Student: This site poses an awkward chemical problem: acidic side chains crowd around tyrosines and greasy patches, so a binder must satisfy negative charge and bury oily surface at once. The target is a DUF2283 domain-containing protein from Thermoprotei, and the binder is a nanobody whose three loops, CDR1 to CDR3, do most of the reaching. Here are the two chains, each numbered sequentially.

Target: MSDQENKKFNIYDLNNLWIEYDKQNDSLYIYFAPENVEAEESFLIGDDVIVAVKDDSLISITIMNFSKRIGVELC

Starting binder: DVQLQESGGGSVQAGGSLTLSCTASGLTNSRYLFGWYRQAPGKERELIATILDPDQINYKDSVQGRFIITRDNTGDNTKSTVTLQMNRLKPEDTAVYYCNTLDVNKKPWTWGQGTRVTVSS

The two are predicted to dock like this:
Amino acid sequence: MSDQENKKFNIYDLNNLWIEYDKQNDSLYIYFAPENVEAEESFLIGDDVIVAVKDDSLISITIMNFSKRIGVELC
Amino acid sequence: DVQLQESGGGSVQAGGSLTLSCTASGLTNSRYLFGWYRQAPGKERELIATILDPDQINYKDSVQGRFIITRDNTGDNTKSTVTLQMNRLKPEDTAVYYCNTLDVNKKPWTWGQGTRVTVSS
């Protein structure tokens, strides 16, 4: 193939949506899959966001430096 | 459980070089983000370099072109060494340097204890 196709990521499983804030590491974890689902591809977006994908579906997003990103001091 | 051990810190004159190492053990077949952070006296900890898989590397602008992060997976798959080669060091690079890692799917982060780097004028 001479051209690459753009990919769209579906949400892996909205019934497994959960969100956790890790205060020690100032990281927000957003999951669309059980923890035992392993990524086939992972992408570091800029220097502080990780997107994990399996079967062309988004399984998680990790946002580092979360409090600075949203402009909030978290105690 | 993942464990990290940093080494290689010390004192060096401005313009010099140091190499930091982060030896990881207890790795699984998962994907790991490794990062180097630093915290200068009176400053917040800042992320300066990351490596996710050998070809996804980012640097903070202040170290771009001077620092090189690499990861070596030779040997068994439960261990890895992540290296930060620091060149053309400046007094502003004086800090405690930390490595960390995140299992992309299974958190939590694991942090090393830190290694001190001092760059003299």

Tutor: Keep one caution in view: the structures and the verdicts here are all computed, not measured, so whether any design really binds is unknown. The starting binder is our first working design, and the model can't place it on the target with any confidence.

Student: What verdict would you give L33->I + N105->H for binding the target? The first is in CDR1, the second in CDR3.

Tutor: Unfavourable; predicted binding goes down, and the working design stays as it is. L33->I only reshapes a greasy side chain, while N105->H brings in a larger ring. Neither version has a trustworthy pose, so no contacts can explain the drop.

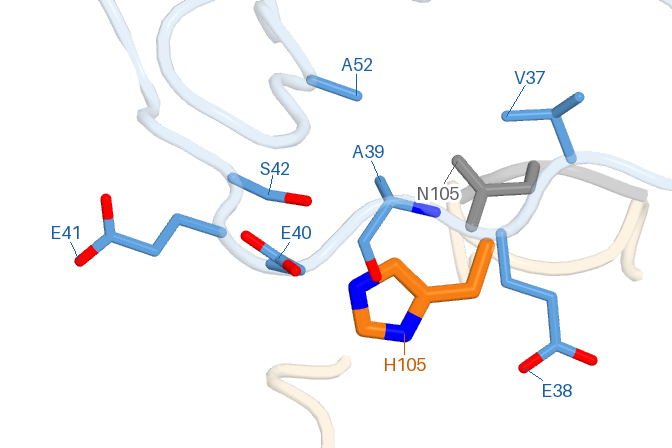
Close-up of N105->H, with the old side chain gray, the new one orange, and target residues V37, E38, A39, E40, E41, S42 and A52 blue. Dashes in these pictures mark polar contacts in a single prediction; the text counts only contacts that most of the models share.

Student: With the L33->I + L52->Y + K107->M variant, does the binder become less sticky toward the target? That touches all three loops.

Tutor: Yes, less sticky by prediction, so none of it is kept. L52->Y in CDR2 adds a polar ring, and K107->M in CDR3 removes a positive charge. Near so many acids that loss may hurt, but without a reliable pose the three mutations can't be separated.

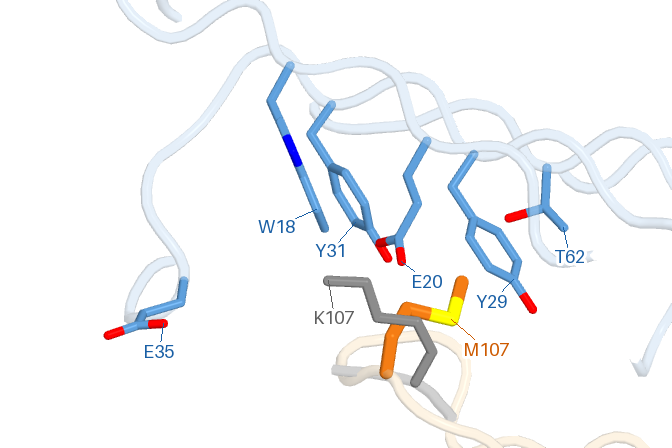
Close-up of K107->M with target residues W18, E20, Y29, Y31, E35 and T62.

Student: Rate T50->I + W109->S as a modification to the binder's binding. One is in CDR2, the other in CDR3.

Tutor: Harmful, most likely, and the working design is unchanged. T50->I trades a polar side chain for a greasy one, and W109->S shrinks a large aromatic to a small polar group. Losing that aromatic surface is a plausible cause, though there is still no dependable pose to check it against.

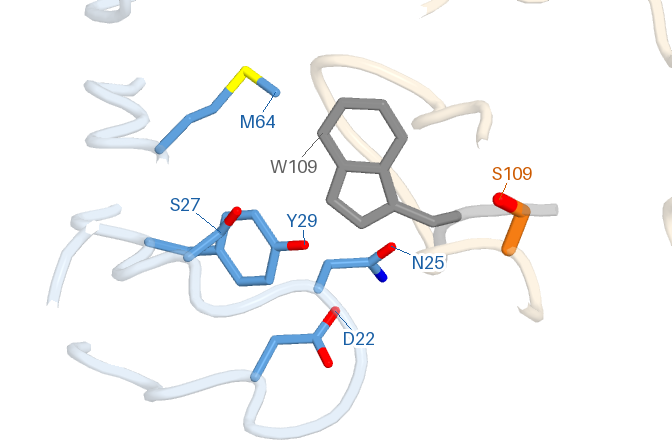
Close-up of W109->S with target residues D22, N25, S27, Y29 and M64.

Student: What if position 109 stays greasy? What is your verdict on L102->F + W109->I, both in CDR3?

Tutor: Unfavourable; binding is predicted to fall, and the mutations are dropped. Isoleucine is greasy but much smaller than tryptophan and not aromatic, which may matter. L102->F changes too, and the pose remains uncertain, so the blame can't be assigned.

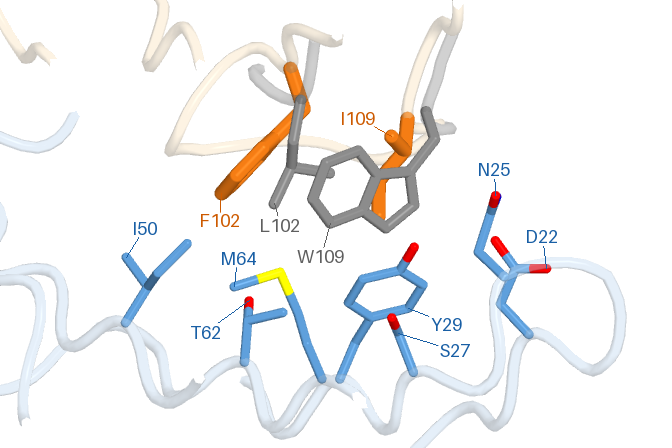
Close-up of W109->I and L102->F with target residues D22, N25, S27, Y29, I50, T62 and M64.

Student: Does R31->E + K106->R make the binder less sticky? It reverses a charge in CDR1 and keeps one in CDR3.

Tutor: No, it becomes stickier by prediction, and both mutations join the working design. The model now offers a usable pose: E31 hydrogen-bonds to the target's S42, and R106 forms a salt bridge with its E38. Opposite charges plausibly help at 106, but the mutations came together, so neither earns the credit alone.

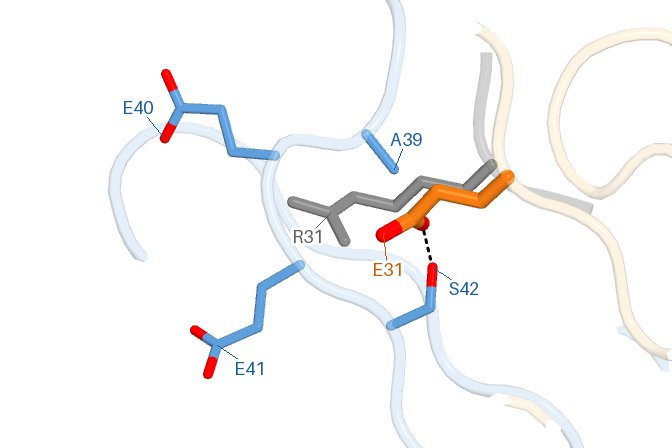
Close-up of R31->E with target residues A39, E40, E41 and S42.

Student: Now that there are contacts to read, how would you rate E31->L + L52->I + K107->R, one mutation per loop?

Tutor: Harmful, most likely; the working design keeps E31, L52 and K107. L31 gives up the bond to S42 and lies against A39, E40 and E41 instead. I52 still covers F43 and L44 but loses S42, and R107 loses the steady contact K107 had with Y29 and Y31. Elsewhere, N58 loses a hydrogen bond to the backbone of G46, and V104 leaves I50. The fit loosens in several places, and no single mutation can be blamed.

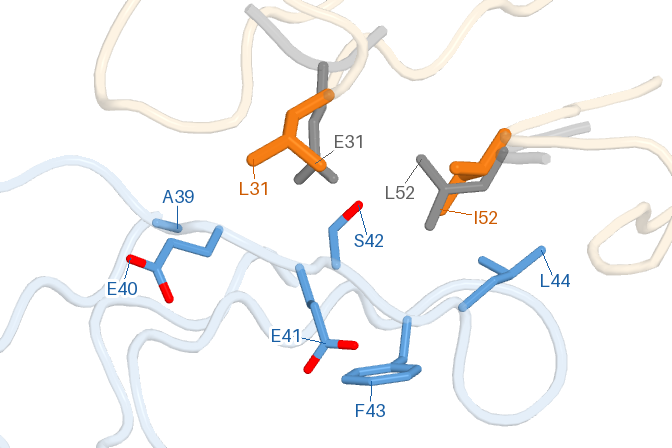
Close-up of E31->L and L52->I with target residues A39, E40, E41, S42, F43 and L44.

Student: What verdict do you give N29->F + K107->R, in CDR1 and CDR3?

Tutor: Unfavourable; predicted binding goes down, and neither is carried forward. That is surprising at 107, where the arginine keeps Y29 and Y31, reaches W18, hydrogen-bonds to Y31 and pairs with E35. F29 merely grazes E38, where N29 had no steady contact. An exposed greasy ring may cost something, but the contacts don't settle it.

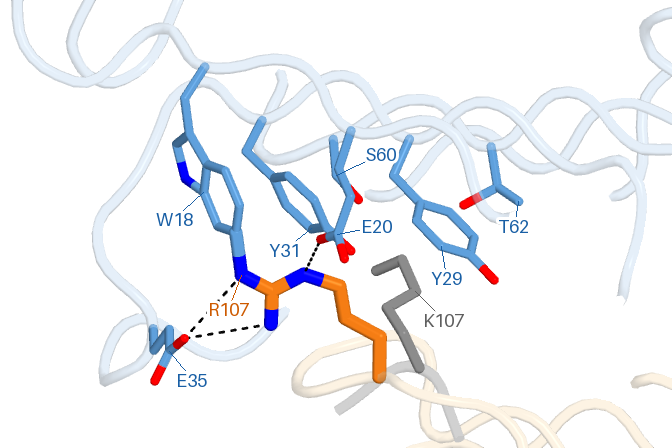
Close-up of K107->R with target residues W18, E20, Y29, Y31, E35, S60 and T62.

Student: And with E31->N + K107->L, is the binder less sticky?

Tutor: Yes, far less sticky by prediction, and the working design stands. The confident pose disappears, and with it E31's bond to S42 and K107's packing on Y29 and Y31. Both mutations remove a charge; losing the positive one beside an acidic surface is a likely contributor, though not an isolated one.

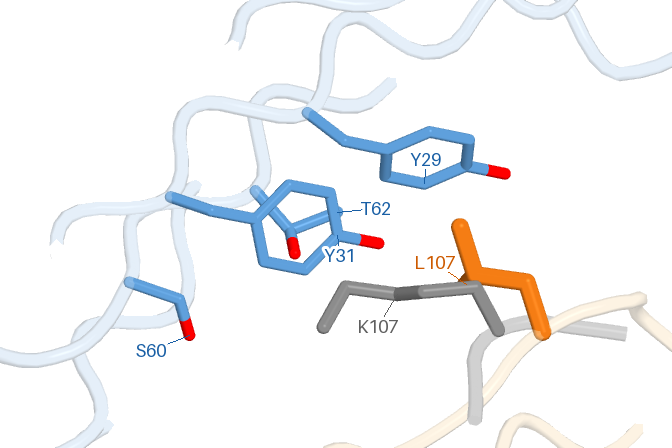
Close-up of K107->L with target residues Y29, Y31, S60 and T62.

Student: Rate E31->L + K107->R + P108->V. Two of these have already appeared in weaker company.

Tutor: Beneficial, most likely, and by a large margin; all three enter the working design. L31 trades its bond with S42 for packing on A39, E40 and E41. R107 now covers W18, Y29 and Y31, hydrogen-bonds to Y31 and pairs with both E20 and E35. The backbones of V104 and N105 also bond to Y31, and N105 packs on A39, while W111 loses a bond to N25. V108 has no steady contact, as P108 had none. Arginine's positive charge probably suits the two glutamates, but the gain belongs to the set.

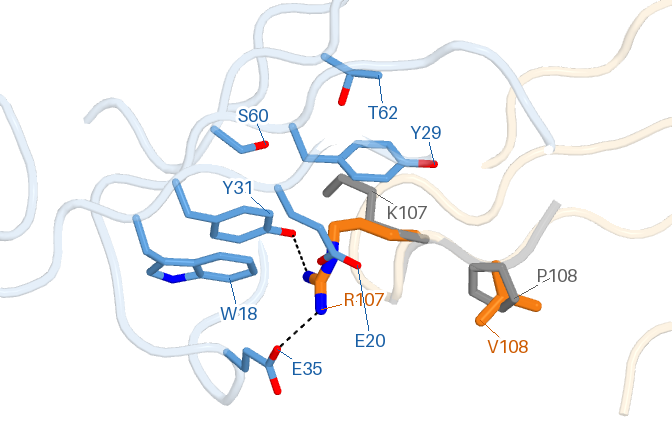
Close-up of K107->R and P108->V with target residues W18, E20, Y29, Y31, E35, S60 and T62.

Student: Would you call L33->M + R107->V favourable or unfavourable?

Tutor: Unfavourable; binding is predicted to drop sharply, so L33 and R107 stay. M33 packs on I50 and M64 just as L33 did. V107 still touches Y29 and Y31, but W18, the hydrogen bond and both salt bridges are gone, as is N105's backbone bond to Y31. The lost positive charge is the likelier cause, though the pair was changed together.

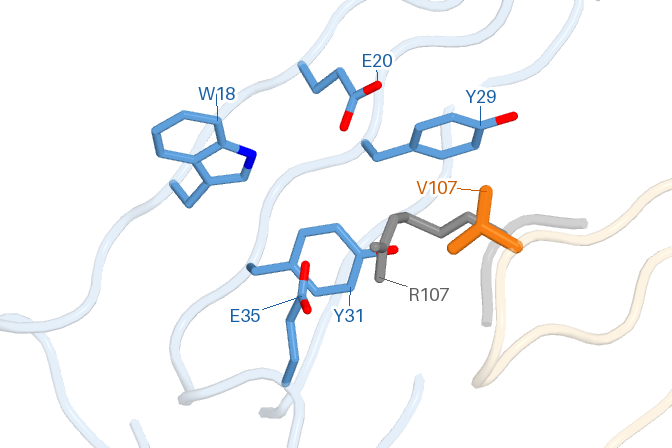
Close-up of R107->V with target residues W18, E20, Y29, Y31 and E35.

Student: Does N58->Y + L102->W + R106->D, in CDR2 and CDR3, leave the binder less sticky?

Tutor: Yes, much less sticky by prediction, and nothing is kept. Y58 still packs on D47, and W102 gains Y29 and T62 where L102 only brushed I50 and T62. But D106 loses the salt bridge with E38, L31 leaves E40, and V104 loses both its backbone bond to Y31 and its packing on I50. Putting a negative charge near E38 probably hurts, alongside whatever the two bulky rings do.

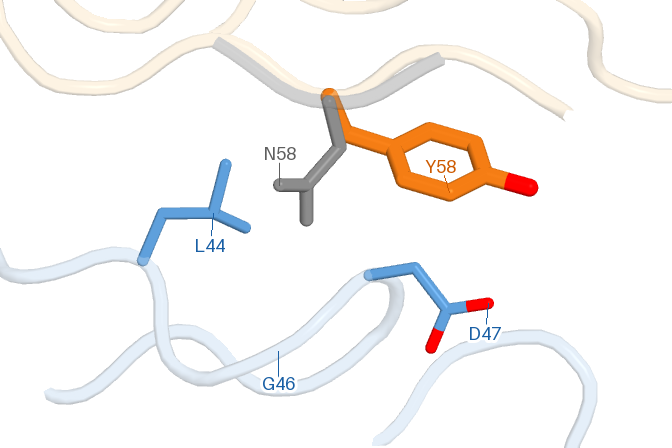
Close-up of N58->Y with target residues L44, G46 and D47.

Student: How do you rate L31->F + L33->P + T50->P?

Tutor: Harmful, most likely, and severely so; the working design is untouched. The whole pose shifts. F31 leaves A39, E40 and E41 for L44 and I50, with a backbone bond to S42. P33 keeps I50 and M64, while P50 loses T50's faint touch on L44. L52 gains M64 but gives up S42 and F43, Q56 loses its bond to the backbone of S42, and D53 ends up near D47, negative facing negative. Y37 does gain a bond to N25. With so much moving, no one mutation can be singled out.

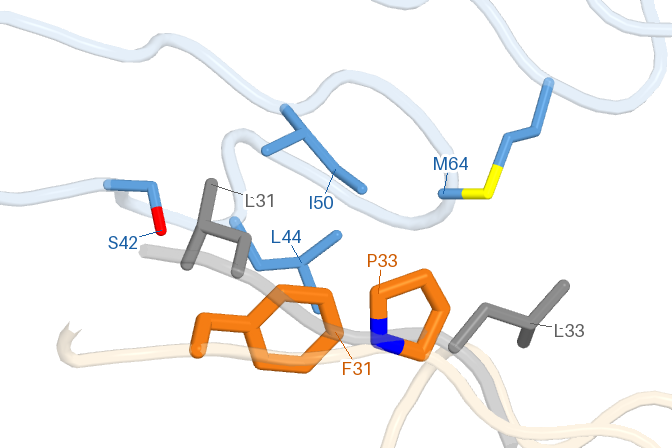
Close-up of L31->F and L33->P, the old binder laid onto the new pose, with target residues S42, L44, I50 and M64.

Student: What is the verdict on Q56->T + V104->D + N105->Y?

Tutor: Unfavourable; predicted binding falls a long way, and all three are rejected. The model loses its confident pose. In the working design, Q56 bonds to the backbones of S42 and L44 and packs on F43. V104 packs on I50, and N105 packs on E38 and A39 and bonds to A39's backbone; both also make backbone bonds to Y31. A charged aspartate is a poor match for greasy I50, which may be part of the story.

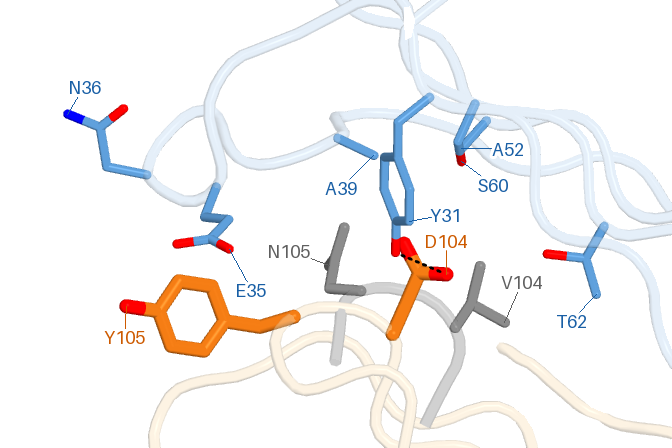
Close-up of N105->Y and V104->D with target residues Y31, E35, N36, A39, A52, S60 and T62.

Student: With L33->Y + N58->L, does stickiness fall?

Tutor: No, it is predicted to be about equally sticky, and the working design keeps L33 and N58. Y33 still packs on I50 and M64. L58 still packs on D47 and adds L44. Both positions hold their old contacts, which fits a flat result.

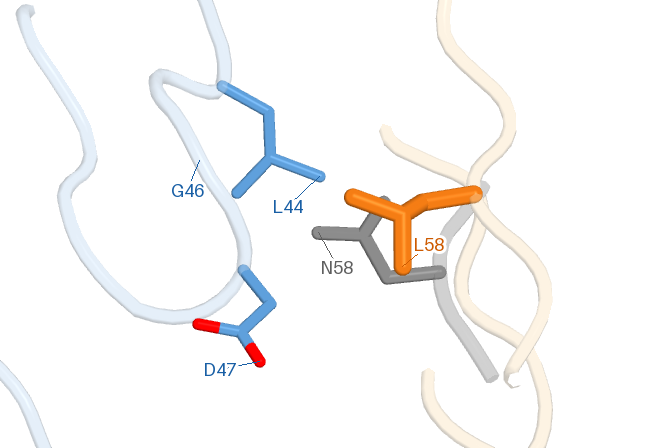
Close-up of N58->L with target residues L44, G46 and D47.

Student: Rate L31->I + L102->G, a subtle change in CDR1 and a drastic one in CDR3.

Tutor: Harmful, most likely, by a wide margin; neither is adopted. I31 keeps A39, E40 and E41 and even adds S42. G102 loses L102's light touch on I50 and T62, while V104 and N105 lose their backbone bonds to Y31 and N105 leaves A39. Removing the side chain at 102 may disturb its neighbours, though the pair isn't separated.

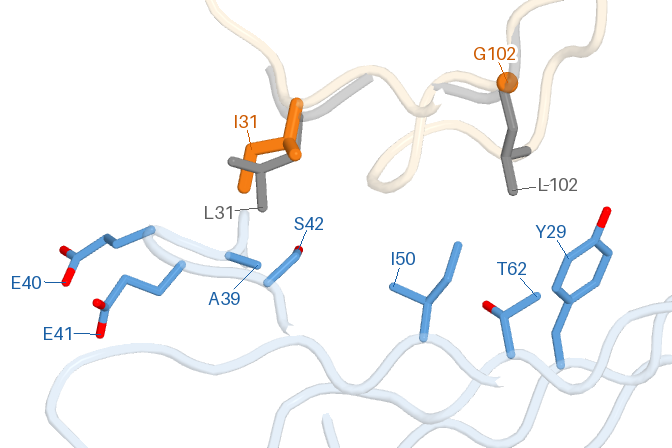
Close-up of L31->I and L102->G with target residues Y29, A39, E40, E41, S42, I50 and T62.

Student: What about P54->N + V104->I, in CDR2 and CDR3: favourable or not?

Tutor: Favourable; predicted binding goes up, and both mutations are carried forward. N54 hydrogen-bonds to the backbone of S42, where P54 had no steady contact, while Q56 gives up its own bond there. I104 still packs on I50 but loses the backbone bond to Y31. A larger greasy side chain at 104 and a polar one at 54 plausibly both help; their shares are unknown.

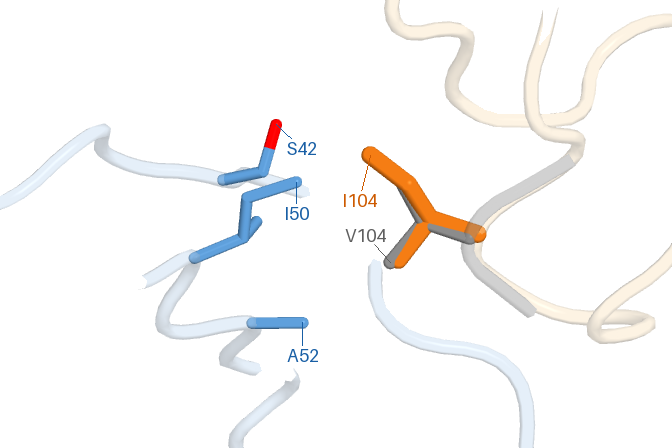
Close-up of V104->I with target residues S42, I50 and A52.

Student: If Q56->N + I104->V is made on that, is the binder less sticky?

Tutor: Yes, less sticky by prediction, so Q56 and I104 remain. N56 is shorter and only skims F43 and L44, losing Q56's bond to L44's backbone. V104 still packs on I50. L52 loses S42, yet N58 gains L44 and a bond to G46's backbone, and E44 in the framework pairs with K68. Those gains evidently don't compensate, and the smaller side chains may be why.

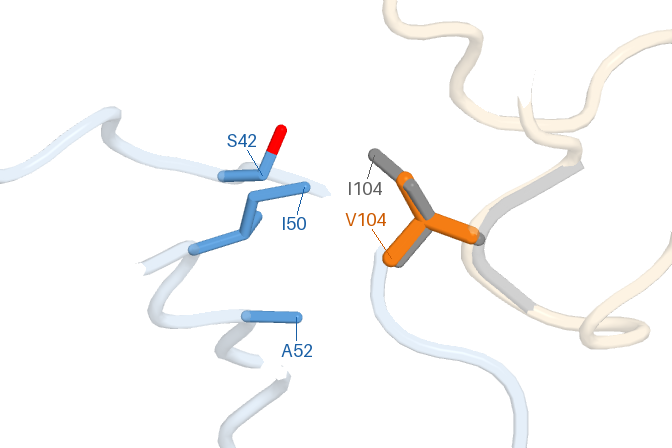
Close-up of I104->V with target residues S42, I50 and A52.

Student: Rate L31->R + R106->E, which moves positive charge from CDR3 to CDR1.

Tutor: Harmful, most likely; the working design stays put. R31 packs on E40, E41 and S42 but leaves A39. E106 swaps a salt bridge with E38 for two negative charges close together, a probable cost, though R31 may contribute as well.

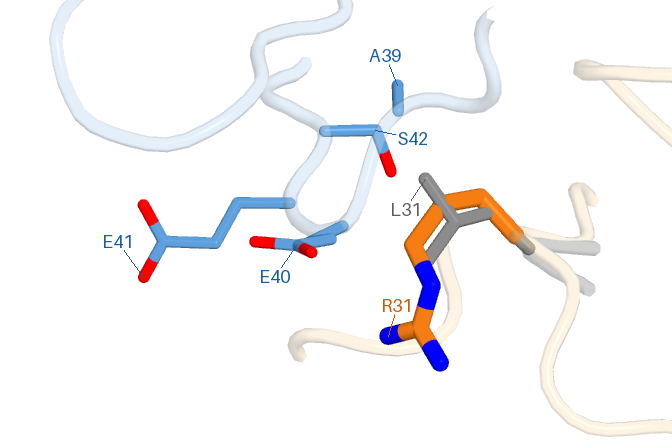
Close-up of L31->R with target residues A39, E40, E41 and S42.

Student: And your verdict on N58->S + R107->K, which keeps the charge at 107?

Tutor: Neutral; predicted binding is flat, and the working design keeps N58 and R107. S58 stays packed on D47 and adds a hydrogen bond to it. K107 holds Y29 and Y31 and bonds to S60 and T62, but gives up W18, the hydrogen bond to Y31 and the salt bridge with E35. Keeping the positive charge may be why little changes.

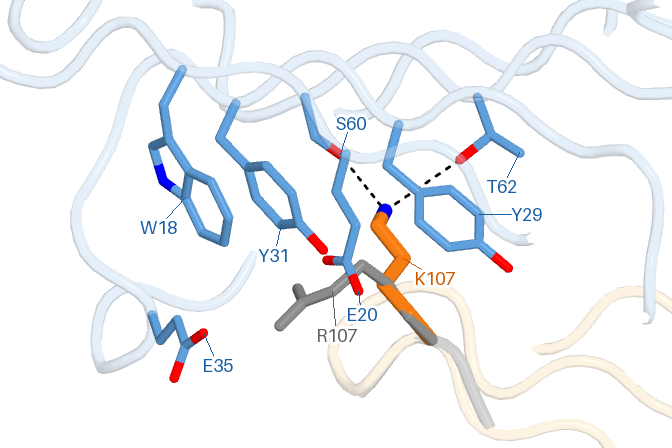
Close-up of R107->K with target residues W18, E20, Y29, Y31, E35, S60 and T62.

Student: Which design comes out on top?

Tutor: The working design as it stood after P54->N + V104->I. It is predicted to be far better than the starting binder, with a confident modelled interface.

Best design: DVQLQESGGGSVQAGGSLTLSCTASGLTNSLYLFGWYRQAPGKERELIATILDNDQINYKDSVQGRFIITRDNTGDNTKSTVTLQMNRLKPEDTAVYYCNTLDINRRVWTWGQGTRVTVSS

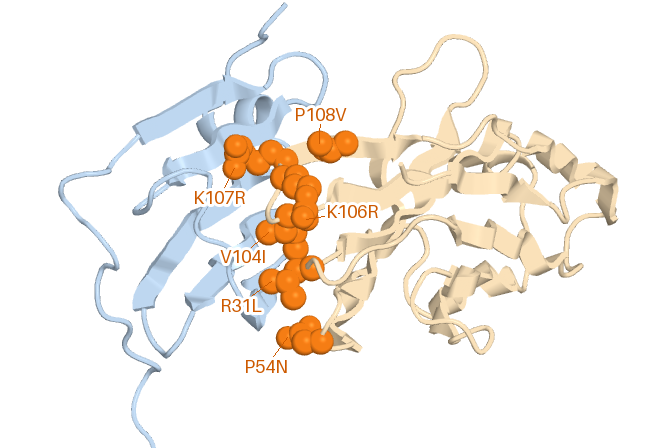
The whole complex, target pale blue and binder pale orange, with side chains that differ from the start as orange spheres.

Student: So what does this target want from a binder?

Tutor: The predictions favor positive charge at two CDR3 positions. R107 serves E35 and the aromatic W18, Y29 and Y31; lysine looks comparable, while valine and leucine came with steep losses. R106 answers E38, and both acidic replacements there sat in losing variants.

They also favor greasy side chains at 31, 33, 52 and 104. L31 covers A39, E40 and E41, L33 meets I50 and M64, L52 lies on S42, F43 and L44, and I104 packs on I50. Position 33 seems to accept tyrosine, whereas aspartate at 104 came with a lost pose. W109 packs on N25 and M64 and bonds to Y29, and both smaller replacements lost, though before there was a pose to judge by.

Polar side chains suit the edge: N54 and Q56 reach the backbones of S42 and L44, and N105 bonds to that of A39. Position 58, beside D47, looks tolerant of asparagine, serine or leucine.

What to avoid, then, is negative charge near E38, loss of positive charge at 107, and shrinking Q56 or W109. Hold these loosely: nearly every mutation was tried in company, and even K107->R appeared in losing variants before it appeared in a winning one.